# Mutating a nanobody against a SpoVT-AbrB domain protein

The target is a SpoVT-AbrB domain-containing protein from Bacillaceae.

Target sequence: MWEKYKCKDFSKTGNVTLPNQWRKQFGLVPGRQAEICYDEEAIVIKKPEQNSTNNKRYISEKGAIHIPKEIRDISGIQPHQEFCLFVDEQDKCFILKVV

Starting nanobody, numbered sequentially: QVQLVESGGGLVQAGGSLRLSCAASGLTVSRSVIGWFRQAPGKEREFVAAINRYGFPKYADSVKGRFTISRDNSKNTQYLQMNSLKPEDTAVYYCAARTRRGANLETGYDYWGQGTQVTVSS

This is the structural model for those sequences.
């Protein structure tokens, strides 16, 4: 079950800062890779699955991750467009939804 | 072995409300996408609403603000609450399921109920 964390405008650089509170719990700390996919009209960010071919990006020192262009194109998310970040502790993932 | 059974349809006056139920067996509603579709006489079947696997609903523009989709995992049932009904909402309503992942919520449904009639009189 997810919980809404925060809504904000999408950055020009395509980066999203992950909430610090859950990074260790989800295995999504700086220097590690996260898997990013577009699934059922939501952007999903989680620890990489073994043998996954989904897009993967390193998490920056500030806890930010770049949303791949392919995912931005499919989702239609644009710079300055409002999105909401949600946390699903049970499935250990972050979810982005355009508002 | 997957079965979807719609119920709750009927005749209602414009401005009224109905709640449709989609009882599922052979799949788990919390691990599947269950969508609602409708088909009026002489028209193509159209998407109404769905909840994705992550719990986020999507609605067709024509029903936004009037219809609310929800689910009860203990009963393995999904609901469509239809408020402020209009004559143009008259149709056979279907629930449908897919278990495979996909990017959008409007296609890829493999399992369909038999439908329940909703008639909104003016």
């Amino acid at each position: 079950m997810w919980e809404k964390y925060k809504c904000k405008d999408f950055s020009k650089t395509g980066n999203v800062t992950l909430p610090n509170q859950w990074r260790k719990q989800f295995g999504l700390v700086p220097g590690r890779q996260a898997e990013i996919c577009y699934d059922e009209e939501a952007i999903v960010i989680k620890k990489p699955e073994q043998n996954s071919t989904n897009n993967k990006r390193y998490i920056s020192e500030k806890g930010a991750i770049h949303i791949p262009k392919e995912i931005r194109d499919i989702s239609g998310i644009q710079p300055h467009q409002e999105f909401c970040l949600f946390v699903d502790e049970q499935d250990k993932c972050f979810i982005l939804k355009v508002v | 072995q997957v079965q979807l059974v719609e119920s709750g349809g009927g005749l209602v006056q414009a401005g009224g409300s109905l709640r449709l139920s989609c009882a599922a067996s052979g799949l788990t509603v919390s691990r599947s996408v269950i969508g609602w579709f409708r088909q009026a006489p002489g028209k193509e079947r159209e998407f109404v609403a769905a909840i994705n696997r992550y719990g986020f609903p999507k609605y067709a523009d024509s029903v936004k603000g009037r219809f609310t989709i929800s689910r009860d995992n203990s009963k393995n049932t999904q609901y469509l609450q239809m408020n402020s009904l209009k004559p143009e909402d008259t149709a056979v309503y279907y629930c449908a399921a897919r278990t495979r992942r996909g990017a959008n919520l409007e296609t890829g449904y493999d399992y369909w109920g038999q439908g329940t009639q909703v008639t909104v009189s003016s």

Every structure and outcome here comes from computation, not measurement.

## Asn52Thr + Asn104Thr

In the starting nanobody, our baseline, Asn52 in CDR2 rests against target Glu40 and hydrogen-bonds to its backbone, while Asn104 in CDR3 grazes target Glu41. The pair of threonines is predicted to be tolerated, and the baseline stays. Thr52 keeps the contact without the bond, and binder Leu105 loses its bond to Glu41. New contacts, from binder Tyr54 to Glu40 and binder Gly55 to target Trp2, may compensate.

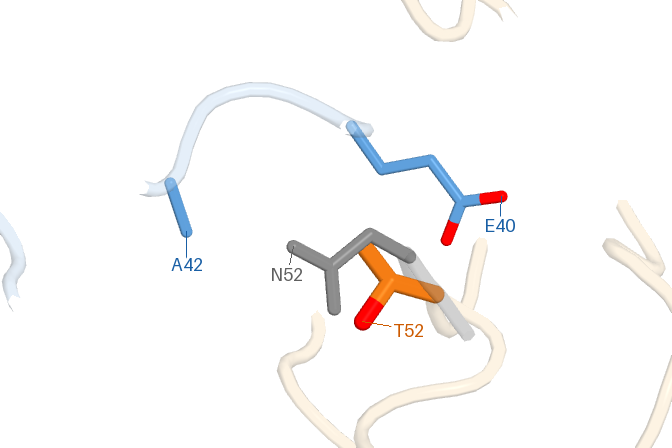
Asn52Thr, with the old side chain gray, the new one orange, and target Glu40 and Ala42 blue. Dashes in these pictures mark polar contacts in a single prediction; the text counts only contacts that most of the models share.

## Val33Arg + Thr99Glu + Leu105Arg

Binder Val33 touches target Glu40, Leu105 lies against Glu40 and Glu41, and binder Thr99 has no steady partner. With all three charged, predicted affinity falls sharply. No reliable pose emerges, but nearby glutamates apparently do not guarantee that arginines will help.

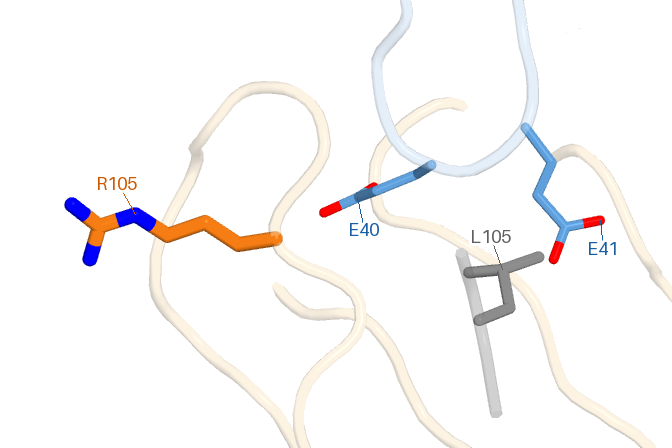
Leu105Arg, overlaid on the baseline pose beside target Glu40 and Glu41.

## Tyr54Met + Phe56Leu + Gly102Ala

Binder Tyr54 hydrogen-bonds to target Asp39 and contacts Val44 and Ile95. Binder Phe56 nestles among target Trp2, Phe86, Ile95 and Lys97, while Gly102 pairs backbones with target Glu40. The variant is predicted to be severely damaging and cannot be placed with confidence. Lost aromatic packing or crowding at the glycine could be responsible.

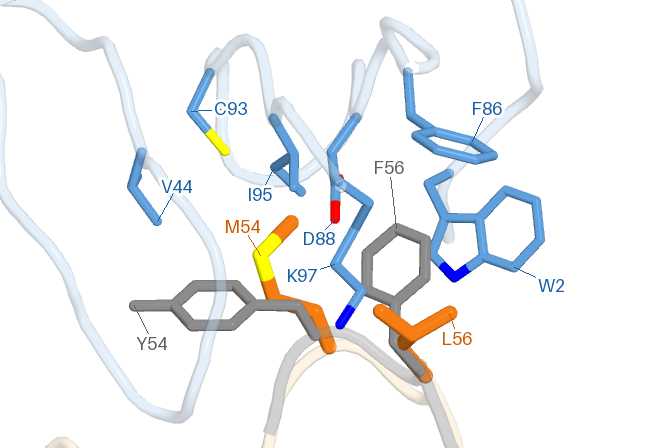
Tyr54Met + Phe56Leu on the baseline pose, near target Trp2, Val44, Phe86 and Ile95.

## Arg98Tyr + Arg100Asn

Both of these CDR3 arginines only brush target Glu40. Replacing them is predicted to destabilize the complex greatly, leaving no dependable pose. Such faint contacts do not explain the loss, though the arginines may shape the loop or supply charge that suits an acidic site.

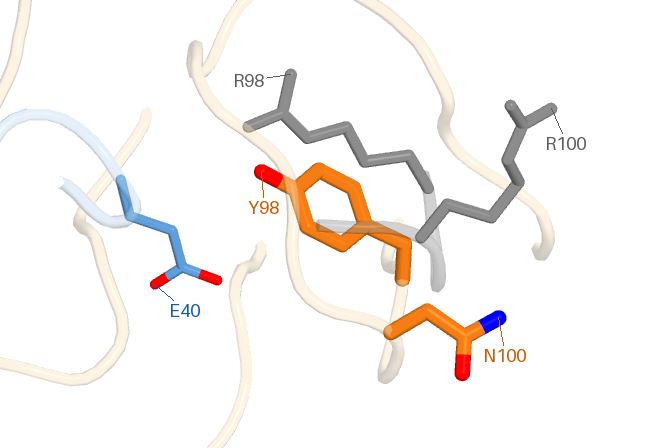
Arg98Tyr + Arg100Asn near target Glu40.

## Leu105Asn

Binder Leu105 covers target Glu40 and Glu41, and its backbone bonds to the latter. With asparagine here, the modelled interface deteriorates badly and the binding position becomes uncertain. Glutamate has a nonpolar stem beneath its charged tip, which leucine probably covers better than a small amide can.

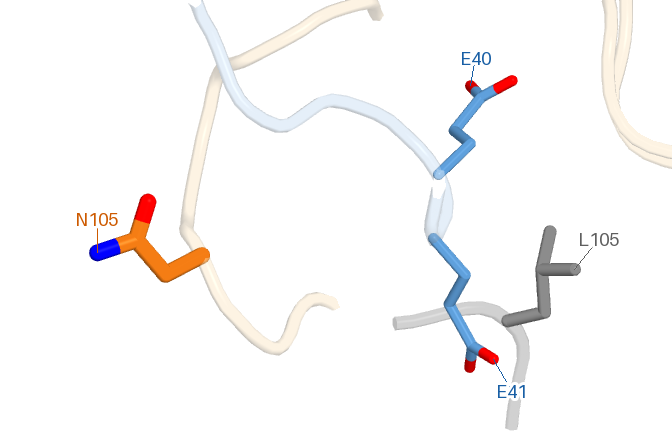
Leu105Asn, superimposed on the baseline pose with target Glu40 and Glu41.

## Tyr54Phe + Arg100Lys

Binder Tyr54, bonded to target Asp39, gives up its hydroxyl, while Arg100, at the fringe of target Glu40, keeps its charge as lysine. Predicted affinity falls, and the pose is unsettled. Losing the Asp39 bond is a plausible cause, although the lysine may contribute.

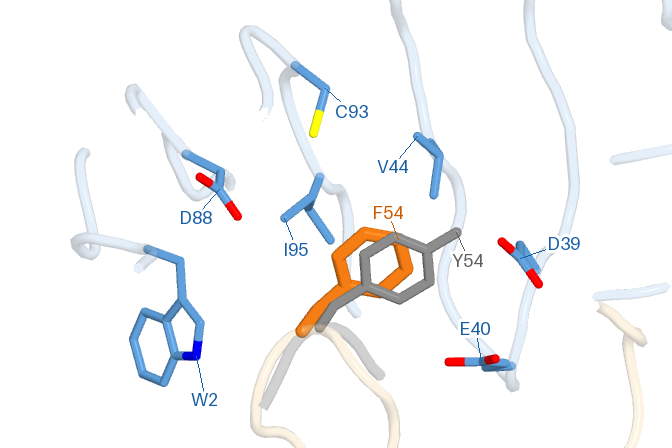
Tyr54Phe among target Trp2, Asp39, Val44 and Ile95.

## Gly102Thr + Ala103Val + Leu105Arg

These CDR3 residues hold target Glu40 and Glu41 through backbone hydrogen bonds, and Ala103 also meets target Tyr38. Changing all three is predicted to be highly damaging. No convincing arrangement remains, perhaps because branched side chains disturb the backbone pairing or arginine substitutes poorly for leucine.

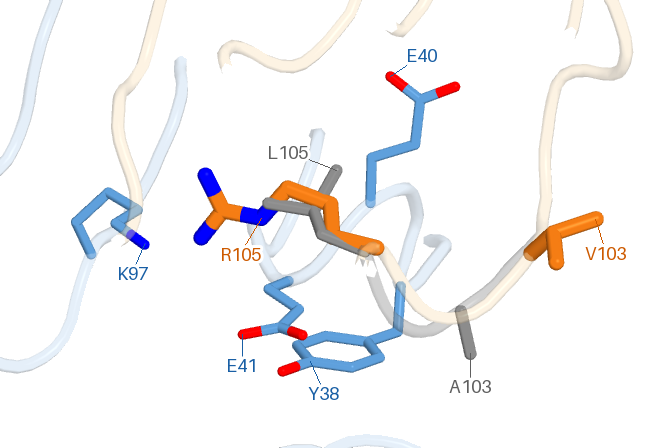
Ala103Val + Leu105Arg on the baseline pose, with target Tyr38, Glu40 and Glu41.

## Gly55Ala + Asn104Tyr

Binder Gly55 scarcely reaches target Trp2, and Asn104 skims target Glu41. Predicted affinity is essentially unchanged, so neither mutation is kept. Ala55 now leans on Trp2 and Tyr104 reaches target Ile74, a reminder that extra contact need not bring a gain.

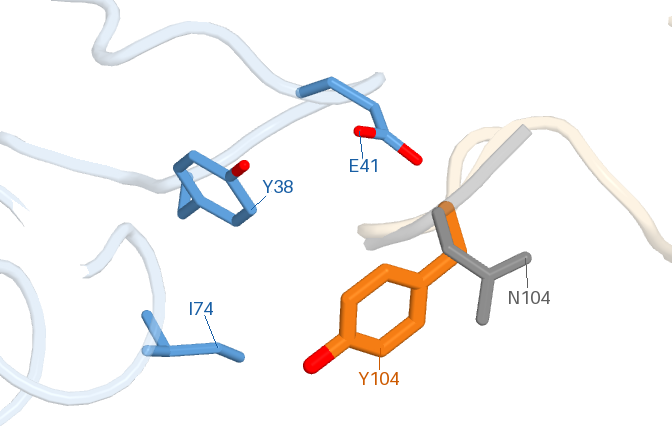
Asn104Tyr with target Tyr38, Glu41 and Ile74.

## Tyr54Asp + Leu105His

Binder Tyr54 spans target Asp39, Val44 and Ile95, while Leu105 sits over target Glu40 and Glu41. This pair of mutations is predicted to destabilize the complex strongly, with no trustworthy pose. Aspartate would bring negative charge near Asp39, and both changes probably sacrifice hydrophobic packing.

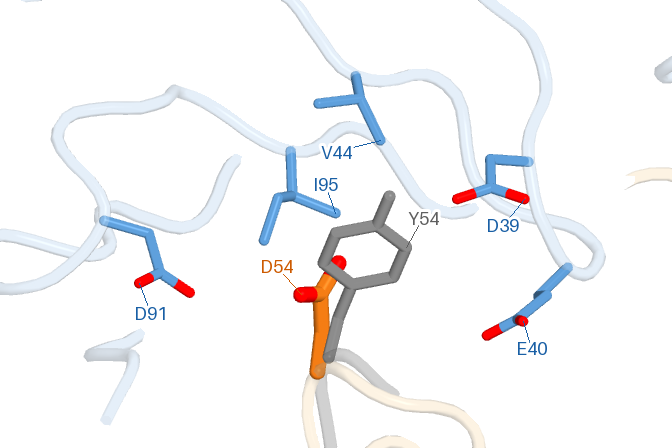
Tyr54Asp, overlaid on the baseline pose near target Asp39, Val44 and Ile95.

## Phe56Lys + Arg98Pro + Ala103Tyr

Binder Phe56 occupies the patch around target Trp2 and Phe86, Arg98 grazes target Glu40, and Ala103 abuts target Tyr38. Predicted affinity falls steeply, and the nanobody finds no clear position. Charge in a greasy patch, a kinked backbone and added bulk are all suspects.

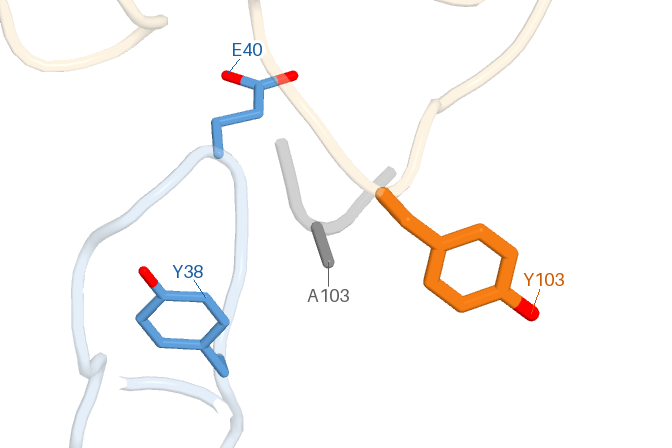
Ala103Tyr on the baseline pose, beside target Tyr38 and Glu40.

## Gly55Trp + Ala103Phe

Large rings replace binder Gly55, at the edge of target Trp2, and Ala103, against target Tyr38. The modelled interface deteriorates. The new contacts are uncertain, but either ring may need more room than its site offers.

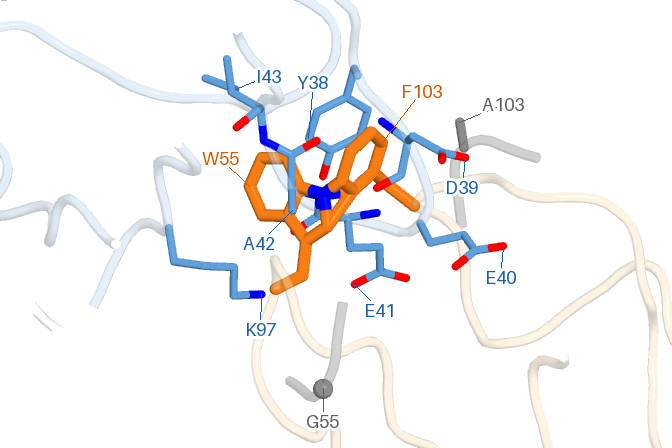
Gly55Trp + Ala103Phe, superimposed on the baseline pose with target Tyr38 through Ile43 and Lys97.

## Val33Leu + Asn52Thr + Asn104Thr

The two threonines return, joined by a mutation at Val33, the CDR1 residue touching target Glu40. Predicted affinity rises sharply, and this variant becomes the baseline.

Binder Leu33, Thr52 and Tyr54 all press against Glu40, Thr104 has no lasting contact, and Leu105 loses its bond to target Glu41. Because the threonines alone were neutral, Val33Leu makes the difference, at least in their company. Its longer side chain probably encloses Glu40 more snugly.

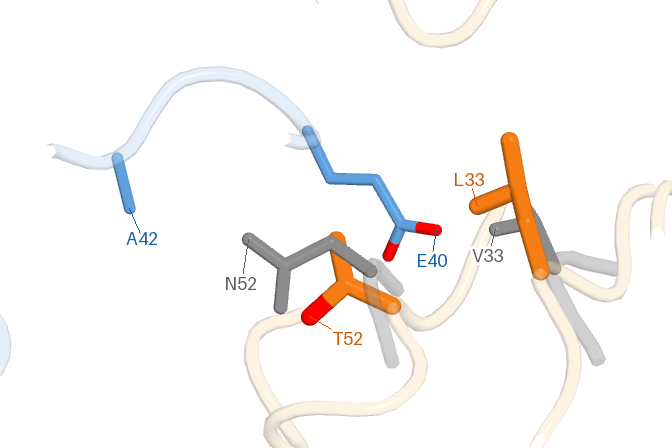
Val33Leu + Asn52Thr beside target Glu40 and Ala42.

## Gly102Ala + Ala103Ile + Leu105Lys

In the new baseline, the Gly102 backbone bonds to target Asp39 and Glu40, Ala103 touches target Tyr38 and bonds to Glu41, and Leu105 covers both glutamates. The combination is predicted to be very damaging and yields no reliable pose. Added bulk may pry the backbones apart, and lysine may pack less well than leucine.

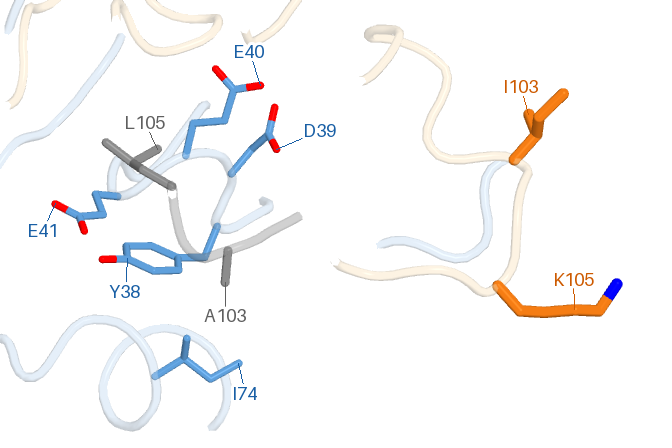
Ala103Ile + Leu105Lys on the baseline pose, with target Tyr38 through Glu41 and Ile74.

## Arg53Asn

Binder Arg53 grips target Glu40 through a salt bridge, packing and a backbone hydrogen bond. Asparagine is predicted to destabilize the complex severely, leaving its geometry in doubt. A short, neutral side chain cannot form the salt bridge, which is likely an important anchor.

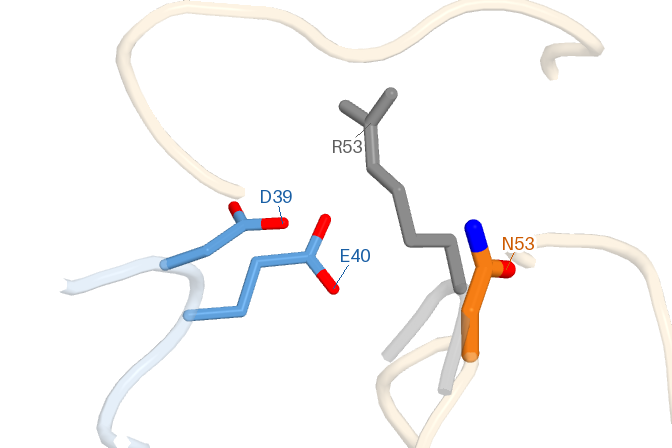
Arg53Asn near target Asp39 and Glu40.

## Ala103Pro

Binder Ala103 lies against target Tyr38 and pairs backbones with Glu41. Proline is predicted to be advantageous and joins the baseline. Both interactions persist, so the contacts alone do not explain the gain. Proline's ring restricts backbone rotation and may hold CDR3 in its bound shape, while its carbonyl can still accept a hydrogen bond.

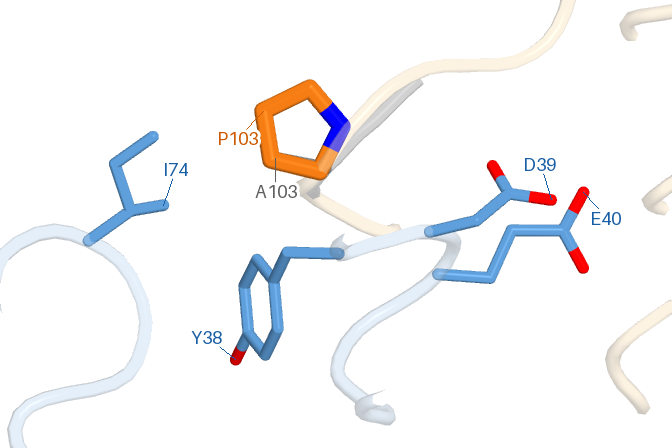
Ala103Pro with target Tyr38, Asp39, Glu40 and Ile74.

## Arg31Lys + Leu105Ile

Binder Arg31 in CDR1 has no consistent partner, while Leu105 rests on target Glu40 and Glu41. The modelled interface improves, and both mutations are carried forward. Lys31 still makes no steady contact, and Ile105 meets the same glutamates. Isoleucine may fit their stems better, but its effect cannot be separated from the lysine's.

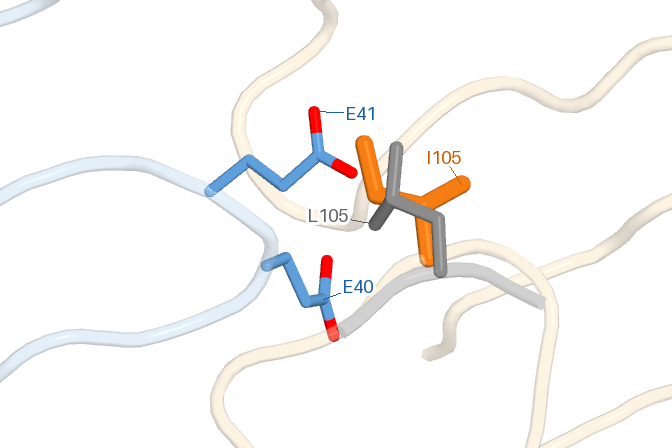
Leu105Ile beside target Glu40 and Glu41.

## Tyr54Arg + Gly102Ser + Ile105Glu

Binder Tyr54 contacts target Asp39, Glu40, Val44 and Ile95, Gly102 bonds to target Asp39 and Glu40, and Ile105 covers the glutamate pair. Predicted affinity falls a long way, with no credible pose. Glu105 would face like charges, and the other mutations may spoil ring packing and loop shape.

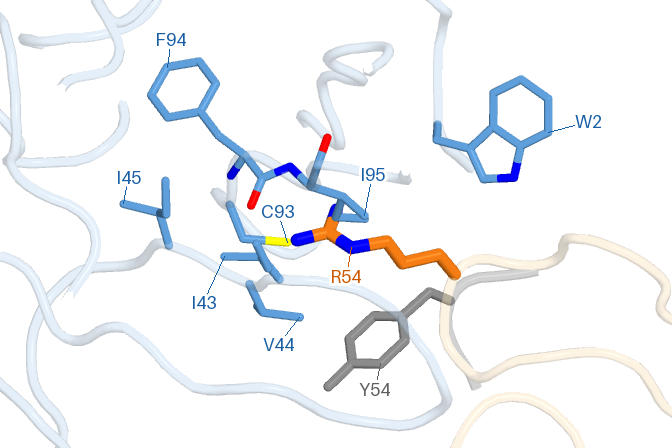
Tyr54Arg, overlaid on the baseline pose near target Trp2, Val44 and Ile95.

## Phe56Leu

Binder Phe56, set among target Trp2, Phe86, Ile95 and Lys97, now changes on its own. The modelled interface deteriorates greatly, so phenylalanine stays. Leu56 loses Ile95 while keeping the other partners, suggesting that this patch needs the reach and flat face of a ring as well as hydrophobicity.

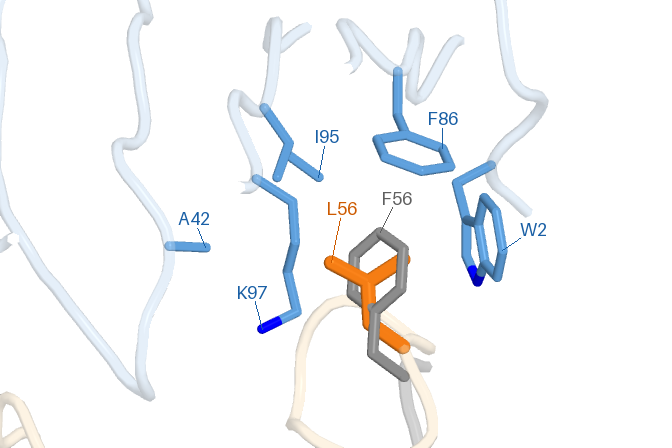
Phe56Leu among target Trp2, Phe86, Ile95 and Lys97.

## What this target wants from a binder

The best design carries Arg31Lys + Val33Leu + Asn52Thr + Ala103Pro + Asn104Thr + Leu105Ile. Its interface is confidently modelled, and its predicted affinity is far above that of the start.

Final sequence: QVQLVESGGGLVQAGGSLRLSCAASGLTVSKSLIGWFRQAPGKEREFVAAITRYGFPKYADSVKGRFTISRDNSKNTQYLQMNSLKPEDTAVYYCAARTRRGPTIETGYDYWGQGTQVTVSS

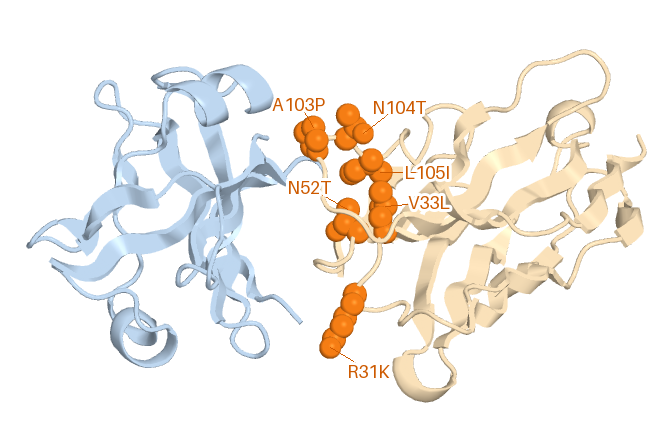
The final complex, with the target pale blue, the binder pale orange and the mutated side chains as orange spheres.

The predictions favor a binder that wraps the target's acidic stretch of Asp39, Glu40 and Glu41 with both charge and packing. Binder Arg53 forms salt bridges to Asp39 and Glu40, and binder Lys58 to Glu41. Aliphatic side chains cover the glutamates, with leucine favored at binder position 33 and isoleucine or leucine at 105.

In CDR2, the models prefer aromatic rings: tyrosine at 54 to link target Asp39 with Val44 and Ile95, and phenylalanine at 56 to fill the neighboring hydrophobic patch. In CDR3, they prefer glycine at 102 and proline at 103, pairing backbones with the target, while position 104 appears permissive.

The predictions argue against removing Arg53, shrinking Phe56 or making position 105 polar. Replacing binder Tyr54, enlarging Gly102, putting bulky residues at 103 and removing Arg98 and Arg100 also look risky, though that evidence comes only from combined mutations.